# Recognition of mannose-6-phosphate isomerase by an antibody Fv

The antibody covered a surface of bacterial mannose-6-phosphate isomerase built mostly from loops, where charged side chains lay among hydrophobic ones. All structures and binding outcomes described here were computed predictions, not measurements.

Target: MSEINQLGKVYERPWGTYQTINFTDKSQTKIITVKPQGQLSLQKHFKRAEHWVVVTGRPTITVDDNVREYNVGEHIFIPKEAVHRLENFTDSDIQIIEVQVGDYLGEDDIVRLEDIYKRS

Starting antibody: VH: QVQLVQSGAEVKKPGASVKVSCKGSGYTFTDYIIHWVRQAPGQRLEWIGEILPRIDYTKYNQKFKGRVTLTVDISASTAYMELSSLRSEDTAVYYCARADPGKLLEGIFDIWGQGTLVTVSS VL: DVVMTQSPLSLPVTPGEPASISCRSSQSLFRIILGRLLNWYLQKPGQSPQLLIYGASNRASGVPDRFSGSGSGTDFTLKISRVEAEDVGVYYCMQNLEAPYTFGQGTKVEIK

Computed backbone of the complex, before any changes:
């Protein structure tokens, strides 16, 4: 059994924090807070999808080839296997609520991708 | 040195099943996707499916759905491909190959096994 | 499924001469974040395939610089600037845009 987030615990990272606020058999709900200029890694998951709702600020969100800023209240669907990233290029914290849905929600279902963005 | 070593050649009758093994060494087995690809005599390469051992993730070519099962034994660093209900057109060399998903290279097969000839004849 | 079409299917060459192999896909293999999702393999006589080029133009480790790849969207080319005897075999392009991953028919390069 790989790593399981402790319900309610705030985990600190260089870019900000995350906290699992609910966990069921098929879902995990997190609050993710990103500091000014904070950037999460470009990543993907094989066995879960994610739904994000913007709560605070104006994050820049990547889902596959779509990269744009999102406003408070907008929803973003991240399908299984979609490459995605959460970034804050503003001067204030941003926050999203993330709902993970799938048959496997372990924290080891992640690959972090190097930036291979090439222009020919 | 990174290697994928496959089990030996098999001769099967129609309707039987075959299970080919692929043992990885020289790398962290659970970090890489193992792909299976076959090549029938005189034909192009054909992708069968993939498995990521760390999370028991699989994906199959629809052509083989219902007949192919990919599994792993992590403690033995070995992947398996089982193909059931064999027909003569399943005669081919079966390869395993690995790909590093964490560098946006998950569909790029950098190391291949030596191949396993499976012959299906009556 | 993405259809991959190679030409020529047979390519006899004299050692020291250039060789060029074309690969076309039924849909664009370009993605903004991921780049060009086209790879080349060489299968030498009696051997497993080996990776030559990934991402359309990146040489795999240990691959001589006489091999180069180029292309965009749906049209891709593998070039060998000066063919050597050890370069004989069947060359395959492969797309890794979407499963099932698919290969071209192969191009048999041989010394004439």
């Amino acid at each position: 059994m790989s790593e399981i987030n402790q319900l309610g615990k705030v985990y600190e990272r260089p870019w900000g924090t995350y906290q699992t606020i609910n966990f069921t058999d098929k879902s995990q709900t997190k609050i993710i807070t990103v500091k000014p200029q904070g950037q999460l890694s470009l990543q993907k998951h094989f066995k879960r999808a994610e739904h994000w709702v913007v709560v605070t600020g104006r994050p820049t969100i990547t889902v596959d080839d779509n990269v744009r800023e999102y406003n408070v209240g907008e929803h973003i669907f991240i399908p299984k296997e979609a490459v995605h990233r959460l970034e804050n290029f503003t001067d204030s914290d941003i926050q999203i609520i993330e709902v993970q849905v799938g048959d496997y929600l372990g924290e080891d279902d992640i690959v972090r991708l190097e930036d291979i963005y090439k222009r020919s | 040195q990174v290697q994928l070593v496959q089990s030996g050649a098999e001769v099967k009758k129609p309707g039987a099943s075959v299970k080919v093994s692929c043992k990885g060494s020289g790398y962290t087995f659970t970090d890489y996707i193992i792909h299976w690809v076959r090549q029938a005599p005189g034909q192009r390469l054909e992708w069968i499916g993939e498995i990521l051992p760390r999370i028991d993730y699989t994906k199959y070519n629809q052509k083989f759905k219902g007949r192919v099962t990919l599994t792993v034994d992590i403690s033995a660093s070995t992947a398996y491909m089982e193909l059931s209900s064999l027909r003569s057109e399943d005669t081919a060399v079966y390869y395993c190959a690995r790909a590093d998903p964490g560098k946006l290279l998950e569909g790029i097969f950098d190391i291949w096994g030596q191949g396993t000839l499976v012959t299906v004849s009556s | 499924d993405v259809v991959m079409t190679q030409s020529p299917l047979s390519l006899p060459v004299t050692p020291g001469e250039p060789a060029s192999i074309s690969c076309r896909s039924s849909q664009s293999l370009f993605r903004i974040i991921l780049g060009r999702l086209l790879n080349w393999y060489l299968q030498k006589p009696g051997q497993s395939p080996q990776l030559l080029i990934y991402g359309a133009s990146n040489r795999a480790s240990g691959v001589p610089d006489r091999f180069s790849g180029s292309g965009s969207g749906t049209d891709f080319t593998l070039k060998i600037s000066r063919v050597e005897a050890e370069d004989v075999g069947v060359y395959y392009c492969m797309q890794n845009l979407e499963a099932p991953y698919t290969f071209g028919q192969g191009t048999k390069v041989e010394i004439k």

The prefixes H: and L: mark the heavy and light chains, each numbered sequentially; unprefixed residues belong to the target. Each mutant was made from, and compared with, the template, meaning the best design up to that point.

## 1. H:Leu52Lys and H:Tyr57Ile

Once H:Leu52Lys and H:Tyr57Ile were introduced, the predicted interaction weakened sharply, leaving no reliable pose. Both original CDR-H2 residues had rested against Phe46, and the tyrosine had hydrogen-bonded to Glu81. Adding a charge or removing a ring beside Phe46 plausibly spoiled this hydrophobic cluster. The starting design remained the template.

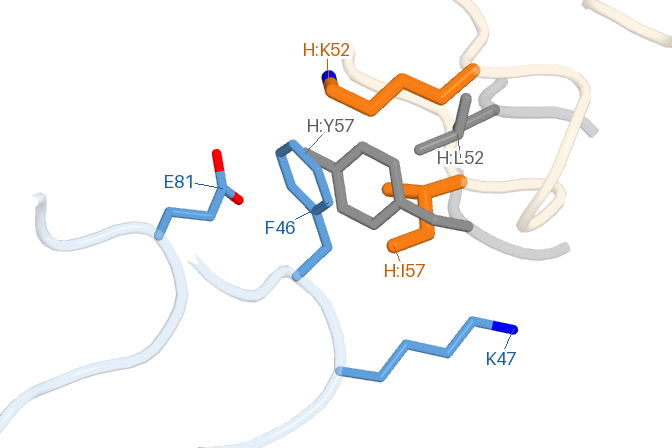
H:Leu52Lys and H:Tyr57Ile, old side chains in gray and new in orange, with target residues Phe46, Lys47 and Glu81 in blue. Here and below, any dashes link polar atoms that lie close in one sampled model; the text goes by what most predictions agree on, which may be fewer bonds.

## 2. H:Ile33Val and L:Arg31His

After H:Ile33Val and L:Arg31His, predicted affinity was much lower, and both were discarded. The isoleucine had touched Phe46 and the arginine Asp65. No dependable complex emerged, but valine's shorter reach or histidine's largely neutral ring beside an acid could have been responsible.

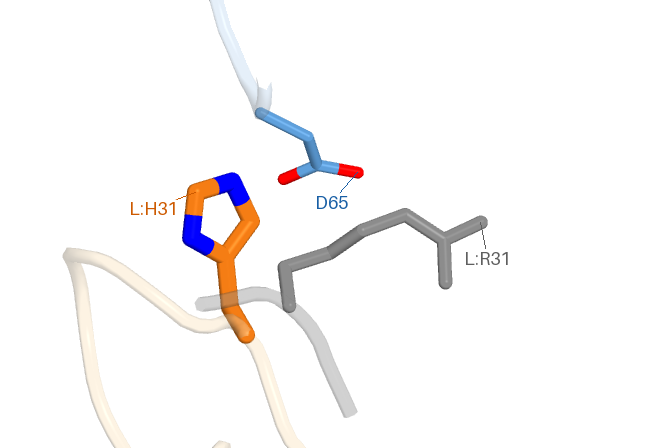
L:Arg31His beside Asp65.

## 3. H:Leu52Phe and H:Lys103Arg

Consider H:Leu52Phe with H:Lys103Arg, which improved modelled binding. Phenylalanine kept the Phe46 contact and also reached Val111. In CDR-H3, where lysine had only grazed Leu113 and Glu114, arginine formed a salt bridge with Glu114. Either gain may have helped, and this mutant became the template.

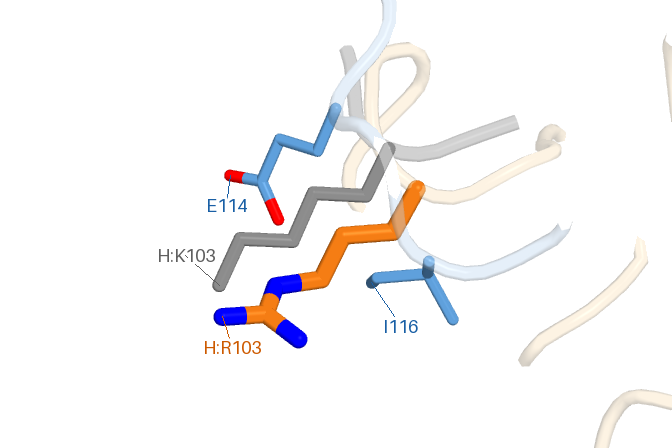
H:Lys103Arg with Glu114 and Ile116.

## 4. H:Arg54Lys and H:Glu106Asp

The pair H:Arg54Lys and H:Glu106Asp weakened predicted affinity and was dropped. Arginine had lain against Asp108 and hydrogen-bonded to the backbones of Asp108 and Ile110; lysine kept only the Asp108 bond. Aspartate preserved glutamate's salt bridge with Lys44, so losing the broad guanidinium group seemed the likelier cause.

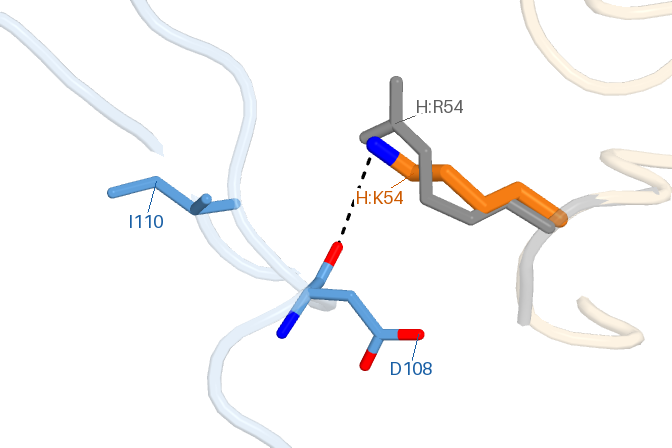
H:Arg54Lys with Asp108 and Ile110.

## 5. H:Arg54Leu, H:Ile55Val and L:Arg31Glu

If H:Arg54Leu, H:Ile55Val and L:Arg31Glu were made, binding would be expected to suffer severely. No credible pose remained, and the template stood. Leucine could not supply arginine's hydrogen bonds, valine shortened a side chain nestled against Phe46, Lys47 and Asp109, and glutamate may have repelled Asp65.

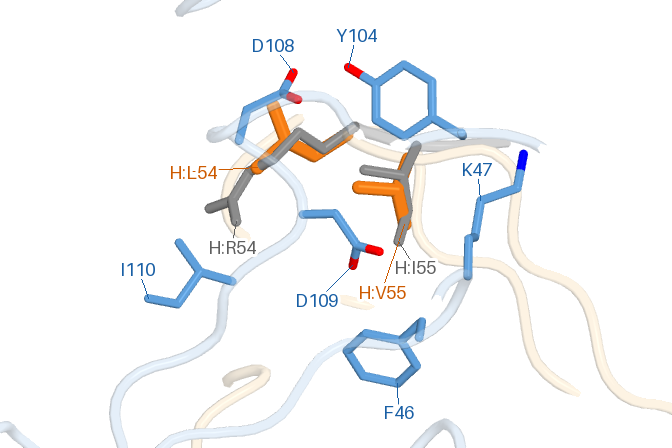
H:Arg54Leu and H:Ile55Val overlaid on the template's pose, with Phe46, Lys47, Asp108, Asp109 and Ile110.

## 6. H:Arg54Leu and L:Tyr54Asn

Once H:Arg54Leu and L:Tyr54Asn were introduced, the computed interaction weakened greatly, and neither was kept. Losing arginine's bonds to the target backbone again offered an explanation. The framework tyrosine had made no consistent target contact, although it might have supported the antibody's loops.

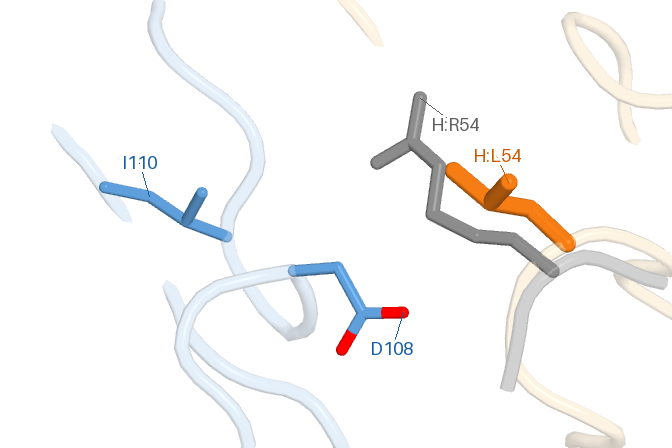
H:Arg54Leu with Asp108 and Ile110.

## 7. H:Pro101Thr and L:Arg31Tyr

After H:Pro101Thr and L:Arg31Tyr, predicted affinity was far lower, with no settled pose, so the template stayed. Proline had leaned on Val111 and arginine on Asp65. Threonine may have loosened CDR-H3, while tyrosine removed a positive charge beside the aspartate.

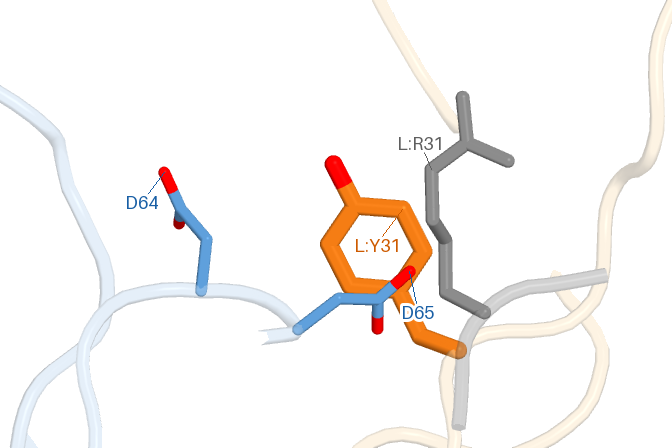
L:Arg31Tyr with Asp64 and Asp65.

## 8. H:Tyr57Phe and L:Leu34Ile

Consider H:Tyr57Phe with L:Leu34Ile, which left modelled binding about the same and was not adopted. Phenylalanine stayed on Phe46 and exchanged the Glu81 contacts for Lys47. Isoleucine only brushed Val83, where leucine had packed, and H:Phe52 lost Val111. The tyrosine's hydrogen bond thus appeared dispensable.

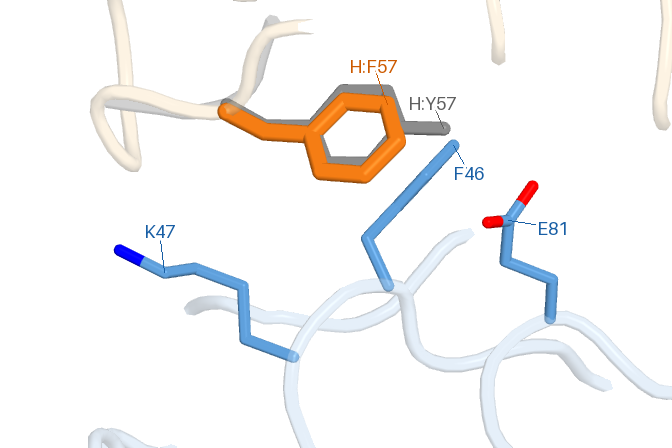
H:Tyr57Phe with Phe46, Lys47 and Glu81.

## 9. H:Tyr57Trp and L:Leu37Arg

The pair H:Tyr57Trp and L:Leu37Arg improved predicted affinity and entered the template. Tryptophan gave up the Glu81 hydrogen bond but spread across Phe46, Lys47 and Glu81. Its larger ring may have outweighed the light chain's lost packing against Leu42, Thr62 and Val83. Neither residue at L:37 touched the target consistently, though an indirect contribution remained possible.

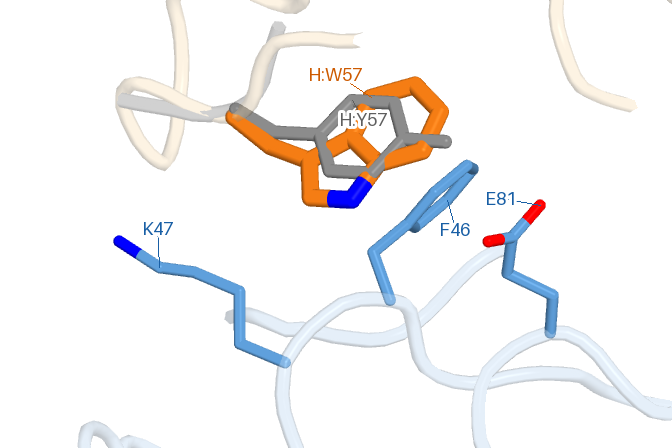
H:Tyr57Trp with Phe46, Lys47 and Glu81.

## 10. H:Trp57Arg, H:Arg103Met and L:Ile33Lys

If H:Trp57Arg, H:Arg103Met and L:Ile33Lys were made, binding would, by prediction, be badly compromised. The mutant lacked a trustworthy pose and was discarded. Arginine replaced the ring covering Phe46 with a charge near Lys47, and lysine added charge where isoleucine had made a backbone hydrogen bond to Asp65. H:Arg103, by now only skimming the target, had little contact to lose.

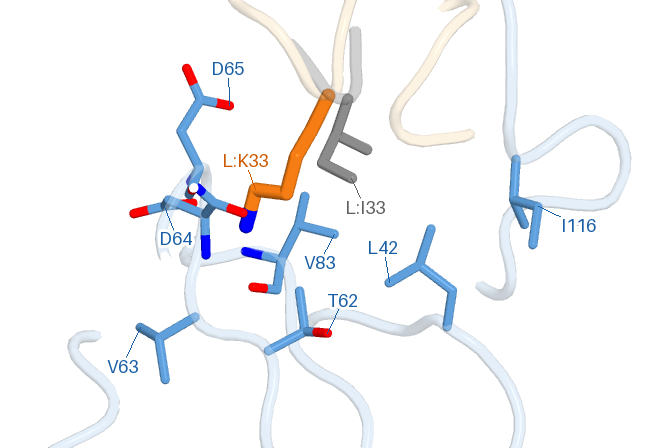
L:Ile33Lys overlaid on the template's pose, with Leu42, Thr62, Asp65 and Val83.

## 11. H:Glu106Lys and L:Ile33Thr

Once H:Glu106Lys and L:Ile33Thr were introduced, the predicted interaction weakened drastically, and the template was retained. Charge reversal probably turned the Lys44 salt bridge into repulsion, while threonine made CDR-L1 more polar. Without a reliable pose, these explanations remained tentative.

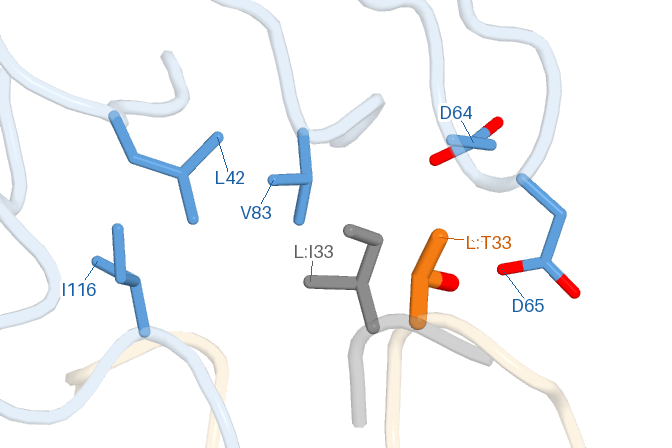
L:Ile33Thr overlaid on the template's pose, with Leu42, Asp65 and Val83.

## 12. H:Pro101Ile and L:Ile33Asn

After H:Pro101Ile and L:Ile33Asn, computed affinity was much lower and the pose uncertain, so neither was kept. Isoleucine lacked the ring that had constrained the backbone beside Val111. Asparagine could in principle keep the backbone bond to Asp65, but may have suited nearby Leu42 and Val83 poorly.

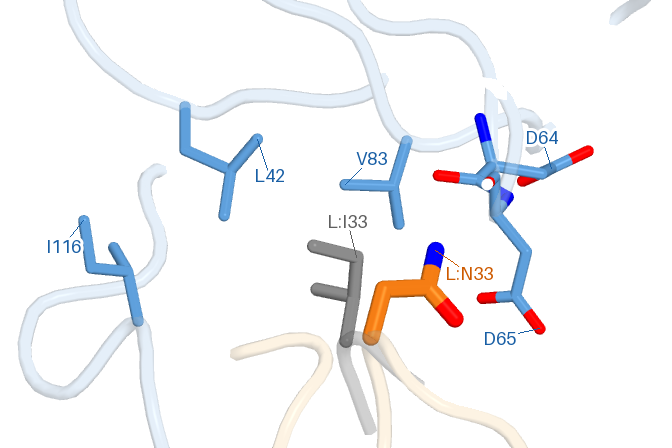
L:Ile33Asn overlaid on the template's pose, with Leu42, Asp65 and Val83.

## 13. H:Ile55Thr and L:Arg36Ala

Consider H:Ile55Thr with L:Arg36Ala, which greatly worsened modelled binding and was set aside. Isoleucine had fitted among Phe46, Lys47, Tyr104, Asp108 and Asp109, whereas the arginine had no lasting contact. Although no clear pose emerged, the smaller, polar threonine seemed the likelier cause.

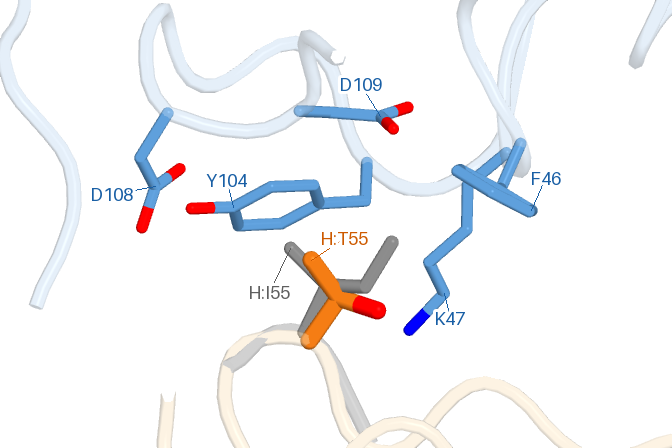
H:Ile55Thr overlaid on the template's pose, with Phe46, Lys47, Tyr104, Asp108 and Asp109.

## 14. H:Arg103Ile, H:Glu106Leu and L:Ile32Leu

The combination of H:Arg103Ile, H:Glu106Leu and L:Ile32Leu improved predicted affinity and became the template. The pose shifted. Where arginine had skimmed the surface, H:Ile103 settled against Leu42, Gln43, Lys44, Val83, Val111 and Arg112. H:Leu106 replaced the Lys44 salt bridge with packing, and L:Leu32 preserved the Asp65 contacts.

Elsewhere, L:Ile33 regained Leu42 and Thr62 but lost its Asp65 bond, and H:Ile33 left Phe46. Broader nonpolar contact plausibly outweighed the losses, though no single mutation could be credited.

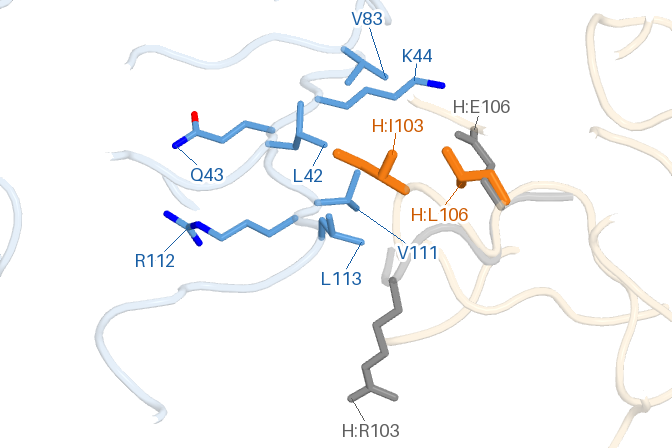
H:Arg103Ile and H:Glu106Leu, with the earlier binder overlaid on the new pose, beside Leu42, Lys44, Val83 and Val111.

## 15. H:Pro101Leu and H:Leu104Pro

If H:Pro101Leu and H:Leu104Pro were made, binding would be expected to weaken, so the template stood. H:Leu101 still met Val111, but H:Pro104 lost leucine's hold on Leu113, and H:Ile103 withdrew from Leu42, Gln43 and Lys44. Moving the proline probably reshaped the loop, at a cost not repaid by H:Leu106 reaching Leu113 or H:Ile33 regaining Phe46.

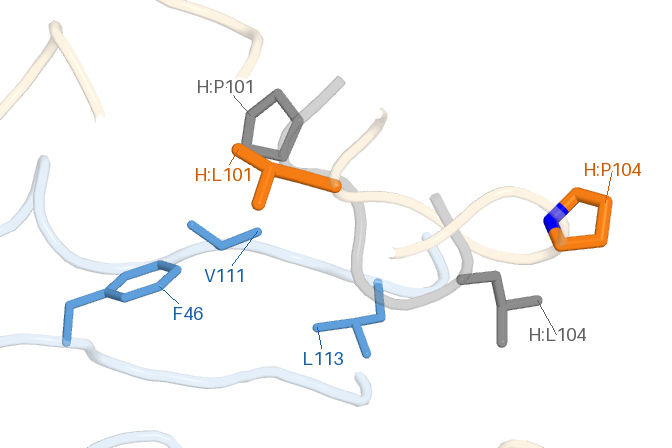
H:Pro101Leu and H:Leu104Pro with Phe46, Val111 and Leu113.

## 16. H:Gly102Ser, L:Ile33Val and L:Ala99Ser

Once H:Gly102Ser, L:Ile33Val and L:Ala99Ser were introduced, the predicted interaction persisted essentially unaltered, and none was adopted. Valine lost Thr62 but kept Leu42, suggesting that a smaller hydrophobic residue sufficed. Both serines, like their predecessors, made little or no contact.

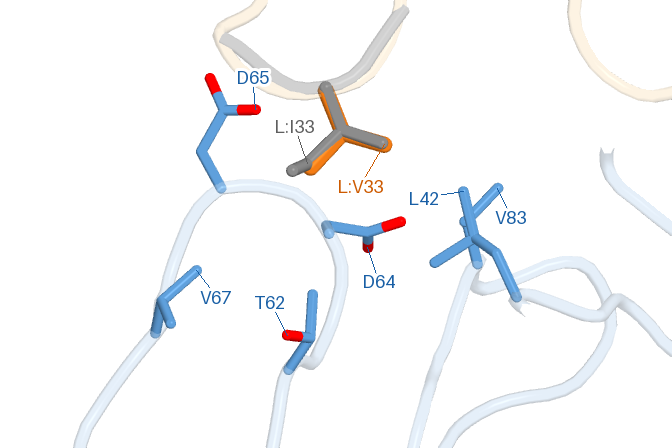
L:Ile33Val with Leu42, Thr62, Asp65 and Val83.

## What the predictions favored

Mutant 14 was the best overall, with predicted binding far better than at the start. It carried H:Leu52Phe, H:Tyr57Trp, H:Lys103Ile, H:Glu106Leu, L:Ile32Leu and L:Leu37Arg.

Final antibody: VH: QVQLVQSGAEVKKPGASVKVSCKGSGYTFTDYIIHWVRQAPGQRLEWIGEIFPRIDWTKYNQKFKGRVTLTVDISASTAYMELSSLRSEDTAVYYCARADPGILLLGIFDIWGQGTLVTVSS VL: DVVMTQSPLSLPVTPGEPASISCRSSQSLFRLILGRRLNWYLQKPGQSPQLLIYGASNRASGVPDRFSGSGSGTDFTLKISRVEAEDVGVYYCMQNLEAPYTFGQGTKVEIK

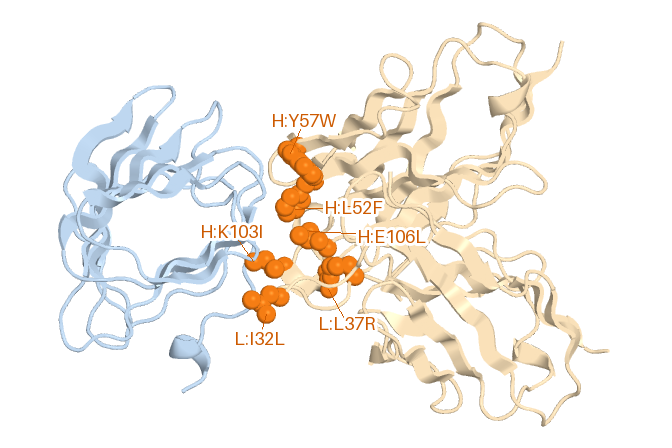
The final complex, with the target pale blue, the binder pale orange and side chains differing from the start as orange spheres.

Because mutations always came in groups, preferences at single positions were inferred. Around Phe46, the predictions favored aromatic rings at H:52 and H:57 with isoleucine at H:55. In CDR-H3 they favored proline at H:101, isoleucine at H:103 among Leu42, Val83 and Val111, and leucines at H:104 and H:106 against Leu113 and Lys44. Isoleucine or valine suited L:33 beside Leu42.

Polar anchors complemented this packing: H:Arg54 bonded to the Asp108 and Ile110 backbones, L:Arg31 and the L:Leu32 backbone met Asp65, and H:Lys59, never varied, paired with Glu81. The predictions disfavored mutants that replaced H:Arg54, H:Ile55, H:Pro101 or L:Arg31, put positive charge at H:52, H:57 or H:106, or made L:33 polar.